User: The target is a ribbon-helix-helix domain protein from Corynebacterium, the antitoxin component of a toxin-antitoxin system.

Target sequence: MRIEAIEISQHEGDTLYFRTEHPETGEDRVAQLREAIENGTEFTAEDLLGRIQTIHPDNIEIWEKRRVEDTAL

Starting antibody Fv, with VH and VL each numbered sequentially: VH: EVQLVQSGAEVKKPGASVKVSCKASGYSITYQWMHWVRQAPGQGLEWIGGIDPKDGETKYRQKFQGRVTMTADTSTSTVYMELSSLRSEDTAVYYCARGLLYPGRRGELGAMNVWGQGTLVTVSS VL: DVQVTQSPSSLSASVGDRVTITCRSSQSVTDSNGYSDLSWYLHKPGKAPQLLIYEGSTRKSGVPDRFSGSGSGTDFTLTISSLQPEDFATYYCMQYYEAPATFGQGTKVEIK

Predicted complex (target, then binder):
């Protein structure tokens, strides 16, 4: 199944993928990322692999909303 | 908190040069383009150009090409704009501004969310 | 170069009024992914410009919700739903689709 995800390419590190909403609360992850970018503050969320990731906006090279497979990768 | 602090006001004669500094704090300047915008008295905002501090790549508005030079010193978190061959119409408030990273593109242009306080440059004989 | 034209050049309004300002670009500033590279700024004398809206309709965090942006392609609108005393200022749109970035000529919002 394909879902819409946040794809983040980093200057240093792997490309990371996040759901656009928190799966339980519905909290808007895109809005959180935009606020972090605006303020120069860290973005922390669970990636699609279930791991907690913390990204500083300075390390973001490109980000995008992208449809990706929601299978166990 | 992200802040941009500019150098103080300047008074210059026609034909001189001016170099305005913009010191950043609260973020790494290496990864975000810095832009320069001016406003002459009674006029709107005008984009002059921008610089990528990572490698010194610049983009200038054509009317300034050949008169403007932008540089960055990442060790002091400072960018500079030098405008030469000054004319009276170069009298303006000069702003530096940090562009936002936007989705799906490399960020040589962006919305400008953090601005310096402005530097008045007056060119008079 | 992409030209950007604002309308009106000035307007007079009272506190509580609904205000609309339009911005038209000479070519589309909406990219192939649907993002509009157009932003709106508030500018008061003696102060730096303040970003209100980017990507056509995204309100910057902390900007009051009475400000909204809409439009795509070549036609964009900034709306202030209920004008407040602090909103009397000059407003600019800017396209950042391609260099050189270009601003509209500005719209001065004055107290009636």
């Amino acid at each position: 199944m394909r879902i819409e995800a946040i794809e983040i390419s980093q200057h240093e590190g792997d490309t990371l993928y996040f759901r656009t909403e928190h799966p339980e609360t519905g909290e808007d992850r895109v809005a959180q990322l935009r606020e972090a970018i605006e303020n120069g503050t860290e973005f922390t969320a669970e990636d699609l692999l279930g791991r907690i990731q913390t990204i500083h906006p300075d390390n973001i090279e490109i980000w995008e909303k992208r449809r990706v497979e929601d299978t166990a990768l | 908190e992200v802040q941009l602090v500019q150098s103080g006001a300047e008074v210059k004669k026609p034909g001189a040069s001016v170099k305005v500094s913009c010191k950043a704090s609260g973020y790494s300047i290496t990864y975000q383009w810095m832009h320069w915008v001016r406003q002459a008295p009674g006029q709107g905002l005008e984009w002059i150009g921008g610089i990528d501090p990572k490698d010194g790549e610049t983009k200038y508005r054509q009317k300034f090409q050949g008169r403007v030079t932008m540089t960055a010193d990442t060790s002091t978190s400072t960018v500079y704009m030098e405008l030469s061959s000054l004319r009276s119409e170069d009298t303006a408030v000069y702003y530096c501004a940090r562009g936002l990273l936007y989705p799906g593109r490399r960020g040589e242009l962006g919305a400008m969310n953090v601005w310096g306080q402005g530097t008045l440059v007056t060119v008079s004989s | 170069d992409v030209q950007v034209t604002q309308s009106p050049s000035s307007l007079s309004a009272s506190v509580g009024d609904r205000v609309t300002i339009t911005c038209r670009s000479s070519q589309s500033v909406t990219d192939s992914n649907g993002y509009s590279d157009l932003s709106w700024y508030l500018h008061k004398p003696g102060k730096a410009p303040q970003l209100l809206i980017y990507e056509g309709s995204t309100r910057k965090s902390g900007v009051p919700d009475r400000f909204s942006g809409s439009g795509s392609g070549t036609d964009f609108t900034l709306t202030i739903s209920s004008l407040q005393p602090e909103d009397f200022a000059t407003y600019y749109c800017m396209q950042y689709y391609e260099a050189p970035a270009t601003f509209g000529q500005g719209t001065k919002v004055e107290i009636k």

Expert: Every structure and outcome here reflects a computed prediction of the interface, not a laboratory measurement.

User: Does changing VH serine 28 to histidine, VH proline 103 to tryptophan and VL tyrosine 54 to aspartate leave binding intact?

Expert: No, it is predicted to impair binding. In the parent sequence, VH Ser28 contacts target Asp58, VH Pro103 rests against target Trp63 and Glu64, and VL Tyr54 packs against and hydrogen-bonds to target Glu38. An aspartate could repel that glutamate, but the mutant has no reliable pose and no single substitution can be blamed. The parent sequence stays.

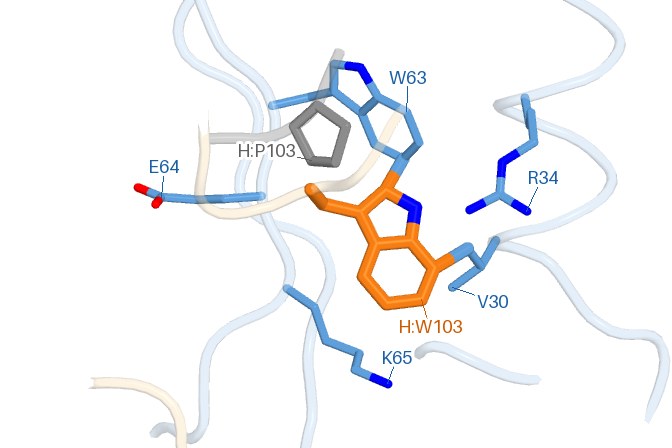
VH proline 103 to tryptophan, with the old side chain in gray, the new one in orange, and target residues including Trp63 and Glu64 in blue. Throughout, dashed lines are the polar contacts of just the one model drawn; the text goes by what most predictions agree on, which may be fewer bonds.

User: Should VL tyrosine 54 to arginine, on its own, bind worse than the parent sequence?

Expert: Yes, it is expected to bind worse. Arginine might seem a natural partner for target Glu38, yet the complex can no longer be placed with confidence. This framework position may need the ring's packing, and nearby target Arg34 could disfavor another positive charge.

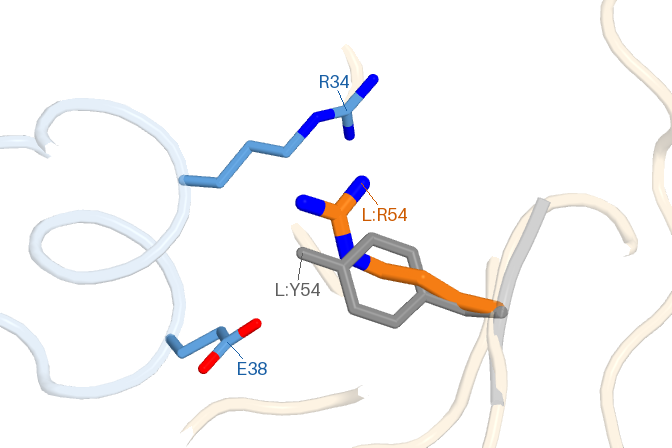
VL tyrosine 54 to arginine, overlaid on the parent's pose, with target Arg34 and Glu38.

User: Does combining VH arginine 98 to lysine, VH arginine 106 to methionine and VL tyrosine 54 to arginine reduce the hold on the target?

Expert: Yes, the predicted hold is reduced. In the parent sequence, VH Arg98 forms a salt bridge with target Asp58, while VH Arg106 only grazes target Ile62. The mutant's contacts are uncertain. Since the VL substitution is unfavorable alone, this says little about the two in VH.

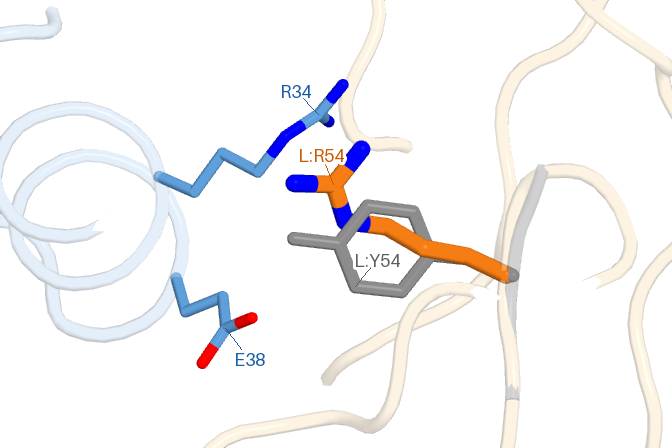
VL tyrosine 54 to arginine in the triple mutant, overlaid on the parent's pose, with target Arg34 and Glu38.

User: Does VH proline 103 to phenylalanine make the antibody stickier?

Expert: No, it is modelled as less sticky, with no dependable pose. Proline lies against target Trp63 and Glu64 and restricts the CDR-H3 backbone. Phenylalanine could in principle stack on tryptophan, but it may be too large here or may alter the loop's shape.

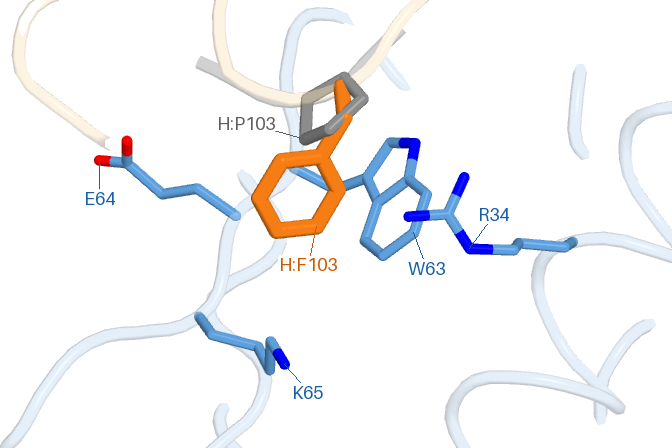
VH proline 103 to phenylalanine, with target Arg34, Trp63, Glu64 and Lys65.

User: Does VH tyrosine 102 to glycine improve or worsen binding?

Expert: It greatly improves predicted binding, and this mutant becomes the parent sequence. The contacts do not explain the gain: both residues only brush target Trp63, and VH Ser28 loses its packing against target Asp58. Glycine may relieve crowding or allow CDR-H3 a backbone shape that tyrosine resists.

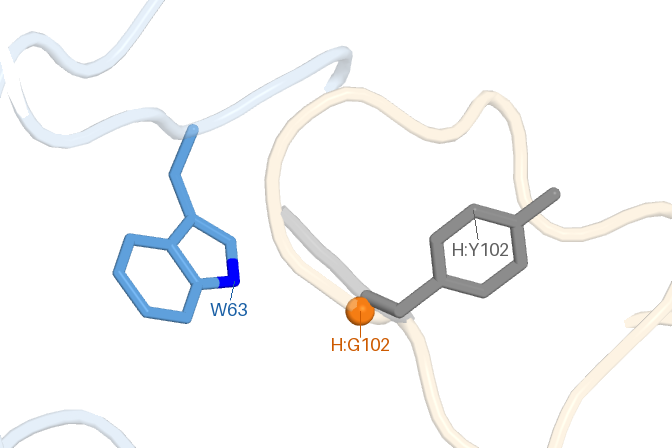
VH tyrosine 102 to glycine, with target Trp63.

User: Is VH arginine 98 to glycine enhancing, neutral or detrimental for affinity?

Expert: Strongly detrimental, by prediction. In the current parent sequence, VH Arg98 makes only glancing contact with target Ile37 and Glu38, so direct contacts hardly account for the loss. The mutant cannot be placed reliably, perhaps because the arginine supports the base of CDR-H3 and glycine leaves it too loose.

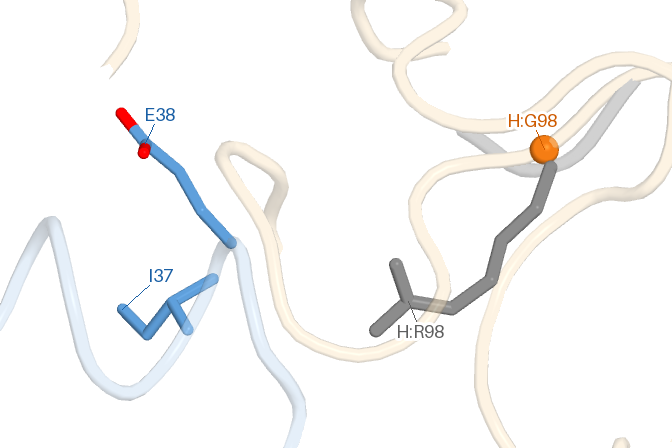
VH arginine 98 to glycine, overlaid on the parent's pose, with target Ile37 and Glu38.

User: Does VL tyrosine 54 to phenylalanine leave binding intact?

Expert: No, it severely impairs predicted binding and leaves the pose uncertain. Phenylalanine keeps the ring but lacks the hydroxyl that hydrogen-bonds to target Glu38. Taken with the arginine mutant, this suggests that the site needs both a flat packing surface and a precisely placed hydrogen-bond donor.

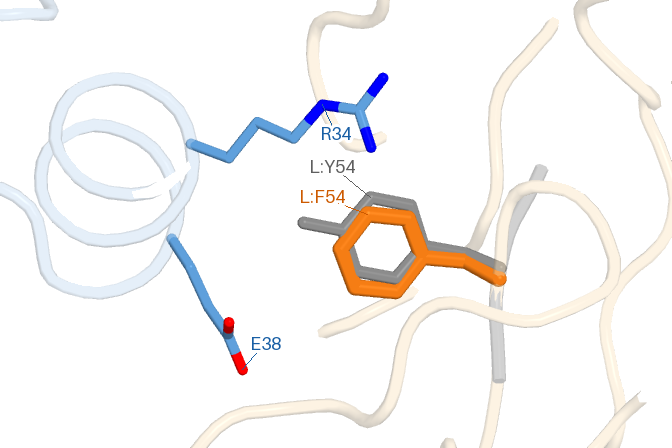
VL tyrosine 54 to phenylalanine, with target Arg34 and Glu38.

User: Should VL serine 61 to lysine bind worse than the parent sequence?

Expert: Yes, the prediction is worse. In CDR-L2, serine hydrogen-bonds to target Glu38 through both backbone and side chain. Lysine keeps the backbone bond and the packing against target Glu35, and adds a salt bridge to that residue, but gives up the side-chain bond to Glu38. The new charge pair apparently does not repay the loss of the small hydroxyl.

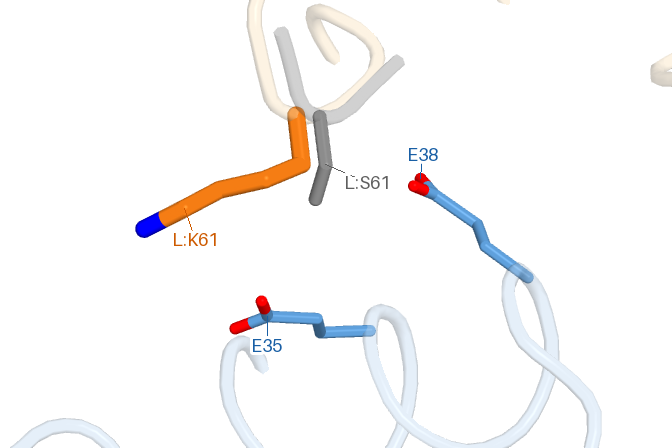
VL serine 61 to lysine, with target Glu35 and Glu38.

User: Does VL tyrosine 35 to asparagine reduce the hold on the target?

Expert: No, the predicted hold becomes firmer, and the substitution joins the parent sequence. This CDR-L1 residue goes from packing against target Glu64 to hydrogen-bonding with it, and a small amide plausibly suits a carboxylate better than a ring does. VH Pro103 also gains packing against that glutamate, although the like charge of VL Asp31 now lies close to it.

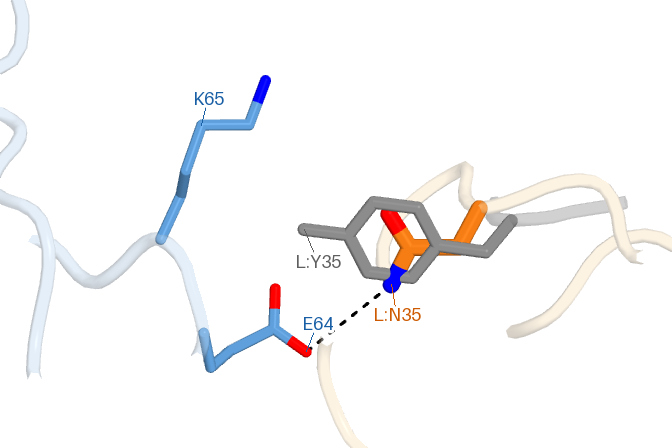
VL tyrosine 35 to asparagine, with target Glu64 and Lys65.

User: Do VH glutamate 57 to aspartate, VH proline 103 to serine and VL threonine 58 to valine together make the antibody stickier?

Expert: Yes, it is predicted to be stickier, and all three are carried forward. VL Val58 packs against target Arg34, which threonine scarcely reaches, perhaps because valine suits the nonpolar part of that side chain. VH Ser103 keeps proline's contact with target Trp63 but not with Glu64, and VH residue 57 has no stable target contact in either form. Backbone hydrogen bonds from VH Leu101 to target Trp63 and from VH Gly104 to target Glu64 disappear. The net gain cannot be assigned to any one substitution.

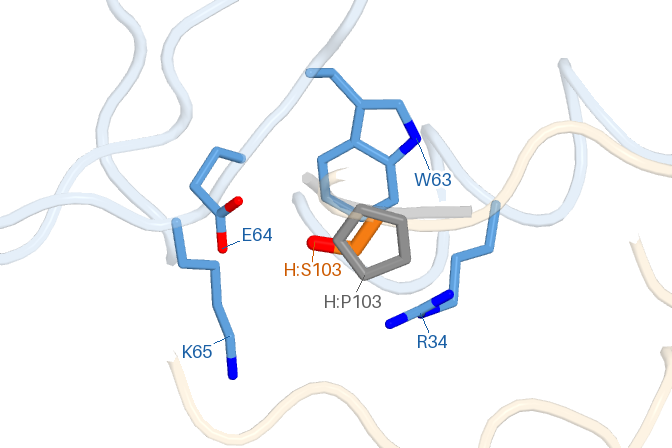
VH proline 103 to serine, with target Arg34, Trp63, Glu64 and Lys65.

User: Does binding improve or worsen with VH tyrosine 31 to glutamine, VH glycine 104 to tryptophan and VL tyrosine 54 to arginine?

Expert: It is computed to worsen sharply, and no trustworthy pose emerges. In the parent sequence, VH Tyr31 hydrogen-bonds to the backbone of target Ile37 and lies against target Gly40, Pro57 and Asp58. VH Gly104 pairs backbone to backbone with target Trp63, and VL Tyr54 holds target Glu38. Three contact points change at once, so their shares of the loss are unknown.

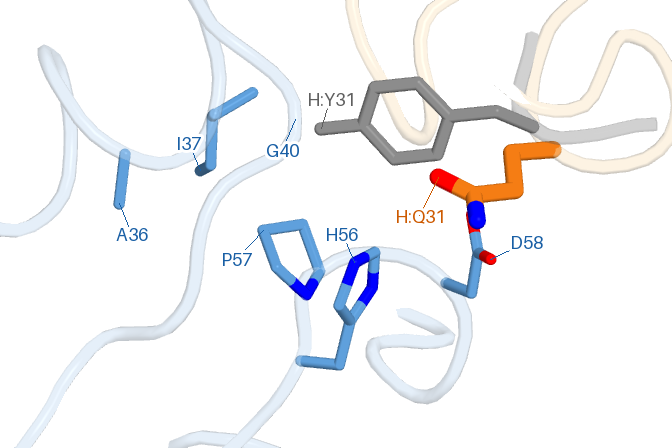
VH tyrosine 31 to glutamine, overlaid on the parent's pose, with target Ile37, Gly40, Pro57 and Asp58.

User: How would you classify VH lysine 54 to threonine, VL glutamate 55 to aspartate and VL serine 61 to histidine together: enhancing, neutral or detrimental?

Expert: Strongly detrimental to predicted affinity, and the antibody adopts a different pose. VL Glu55 forms a salt bridge with target Arg34, whereas the shorter aspartate pairs with target Arg51. VL His61 loses serine's hydrogen bonds to target Glu38, and VH Thr54 loses lysine's faint contact with target His11. The two CDR-L2 residues may help set the orientation, though this mutant isolates neither.

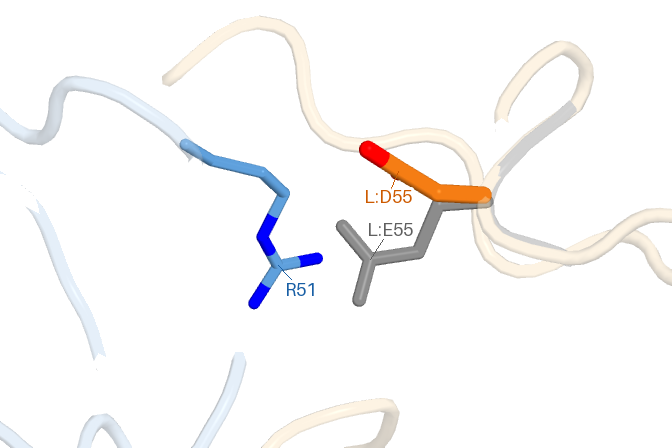
VL glutamate 55 to aspartate, with the parent overlaid on the mutant's pose and target Arg51 drawn.

User: Is binding left intact by VH serine 103 to tryptophan, VH glycine 104 to methionine and VL glutamate 55 to aspartate?

Expert: No, predicted binding is badly impaired, and the new contacts cannot be read reliably. The two small VH residues normally sit against target Trp63, where bulky replacements might obstruct the backbone pairing. Shortening VL Glu55 could also put target Arg34 out of reach.

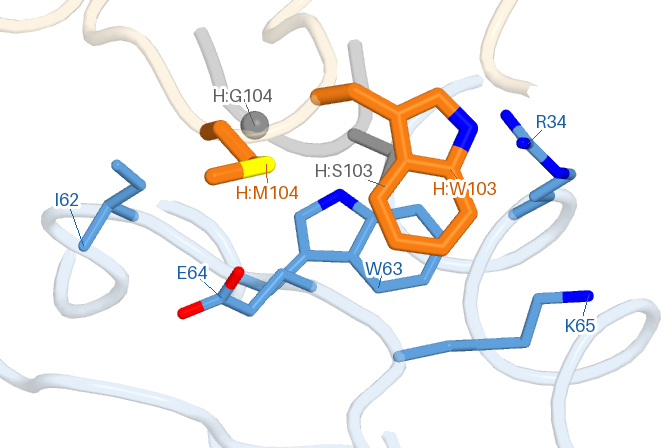
VH serine 103 to tryptophan and VH glycine 104 to methionine, with target Arg34 and Ile62 through Lys65.

User: Should VH glycine 102 to leucine bind worse than the parent sequence?

Expert: Yes, it is expected to bind worse. Leucine, like glycine, only skims target Trp63, and the differences appear elsewhere. VH Leu101 gains packing against target Ile37, while VH Tyr31 trades its contacts with target Ile37, Gly40 and Pro57 for one with His11. Glycine beats both tyrosine and leucine here, suggesting that bulk changes how the loops settle.

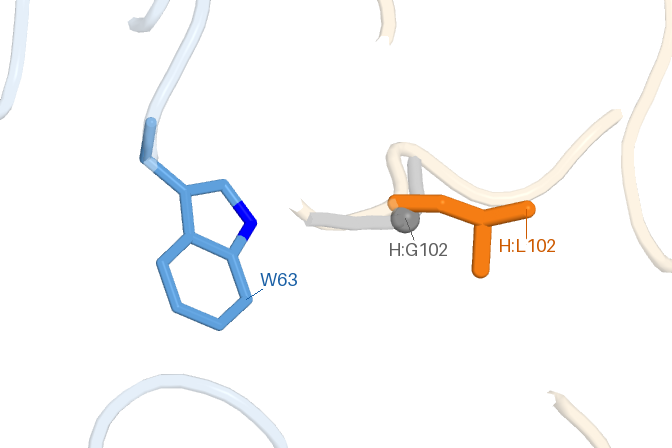
VH glycine 102 to leucine, with target Trp63.

User: Is the hold reduced by VH tyrosine 31 to phenylalanine, VH serine 103 to tyrosine and VH arginine 105 to glutamine?

Expert: Yes, the modelled hold is reduced. Without a hydroxyl, VH Phe31 loses the bond to the backbone of target Ile37 and retains only the packing against Asp58. VH Tyr103 adds packing with target Glu64 and Lys65 and a hydrogen bond to the latter's backbone, while VL Asn33 loses its packing against target Glu64. VH residue 105 stays at the fringe of target Glu61 and Ile62. The added contacts seem not to offset the losses, though the three effects cannot be separated.

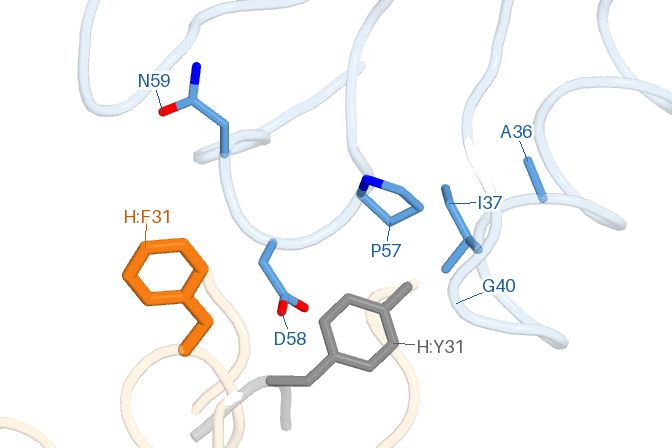
VH tyrosine 31 to phenylalanine, with target Ile37, Gly40, Pro57 and Asp58.

User: Does VH leucine 100 to aspartate make the antibody stickier?

Expert: No, it is predicted to be far less sticky, with no settled pose. Leucine nestles against target Ile37 and Glu38. Aspartate would replace that nonpolar surface with a charge that is costly to bury and likely to repel the glutamate.

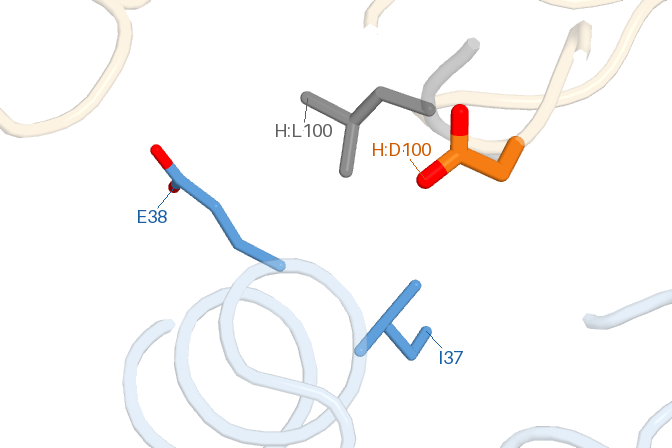
VH leucine 100 to aspartate, overlaid on the parent's pose, with target Ile37 and Glu38.

User: Does VH leucine 101 to histidine improve or worsen binding?

Expert: It worsens predicted binding. Leucine packs against target Ile60 and Trp63. Histidine keeps the first contact but shifts from the tryptophan to target Glu61, hydrogen-bonding to its backbone, and also bonds to target Trp63 through its own backbone. Nonpolar packing appears to be worth more here than the added polar contacts.

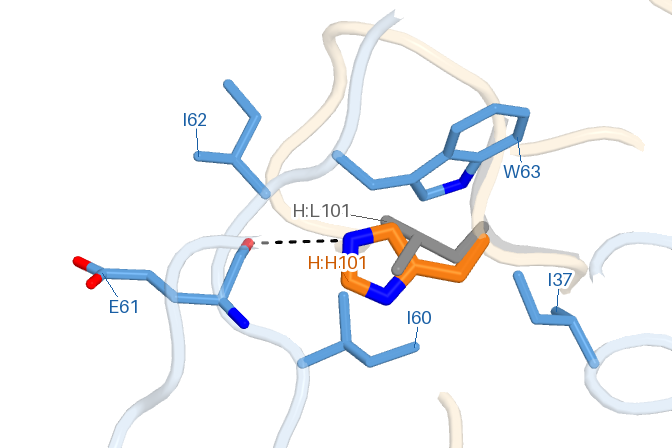
VH leucine 101 to histidine, with target Ile37 and Ile60 through Trp63.

User: Which design comes out best overall?

Expert: It carries VH glutamate 57 to aspartate, VH tyrosine 102 to glycine, VH proline 103 to serine, VL tyrosine 35 to asparagine and VL threonine 58 to valine. It is predicted to bind far better than the start, with a confidently modelled interface.

Its sequence is: VH: EVQLVQSGAEVKKPGASVKVSCKASGYSITYQWMHWVRQAPGQGLEWIGGIDPKDGDTKYRQKFQGRVTMTADTSTSTVYMELSSLRSEDTAVYYCARGLLGSGRRGELGAMNVWGQGTLVTVSS VL: DVQVTQSPSSLSASVGDRVTITCRSSQSVTDSNGNSDLSWYLHKPGKAPQLLIYEGSVRKSGVPDRFSGSGSGTDFTLTISSLQPEDFATYYCMQYYEAPATFGQGTKVEIK

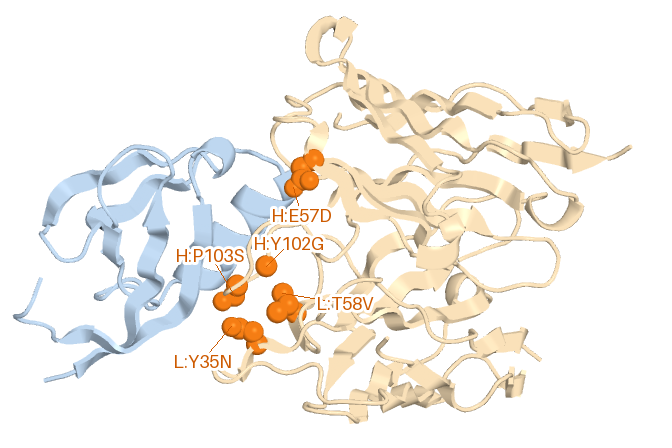
The whole final complex, with the target in pale blue, the antibody in pale orange and side chains that differ from the start as orange spheres.

User: What does this target want from a binder?

Expert: The predictions favor a grip on two patches. On the target's helix, Glu38 takes hydrogen bonds from VL Tyr54 and Ser61, and through its backbone from VH Arg98 and Asn113. Keep the tyrosine and serine hydroxyls and the arginine, along with nonpolar VH Leu100 against target Ile37 and VH Tyr31 reaching that residue's backbone. Target Arg34 is met by acidic VL Glu55 and nonpolar VL Val58, although these two positions and VH Tyr31 are varied only in combinations.

Along the target's strand, the predictions favor nonpolar VH Leu101 against Trp63, glycine at VH 102, a compact residue at VH 103 and backbone pairing from VH Gly104. The small amide of VL Asn35 suits target Glu64, and VH Arg106 pairs with target Glu61.

They disfavor bulk at VH 102 and 103, polar replacements for the two leucines, and trading a well-placed hydroxyl for a positive charge simply because a target glutamate is nearby.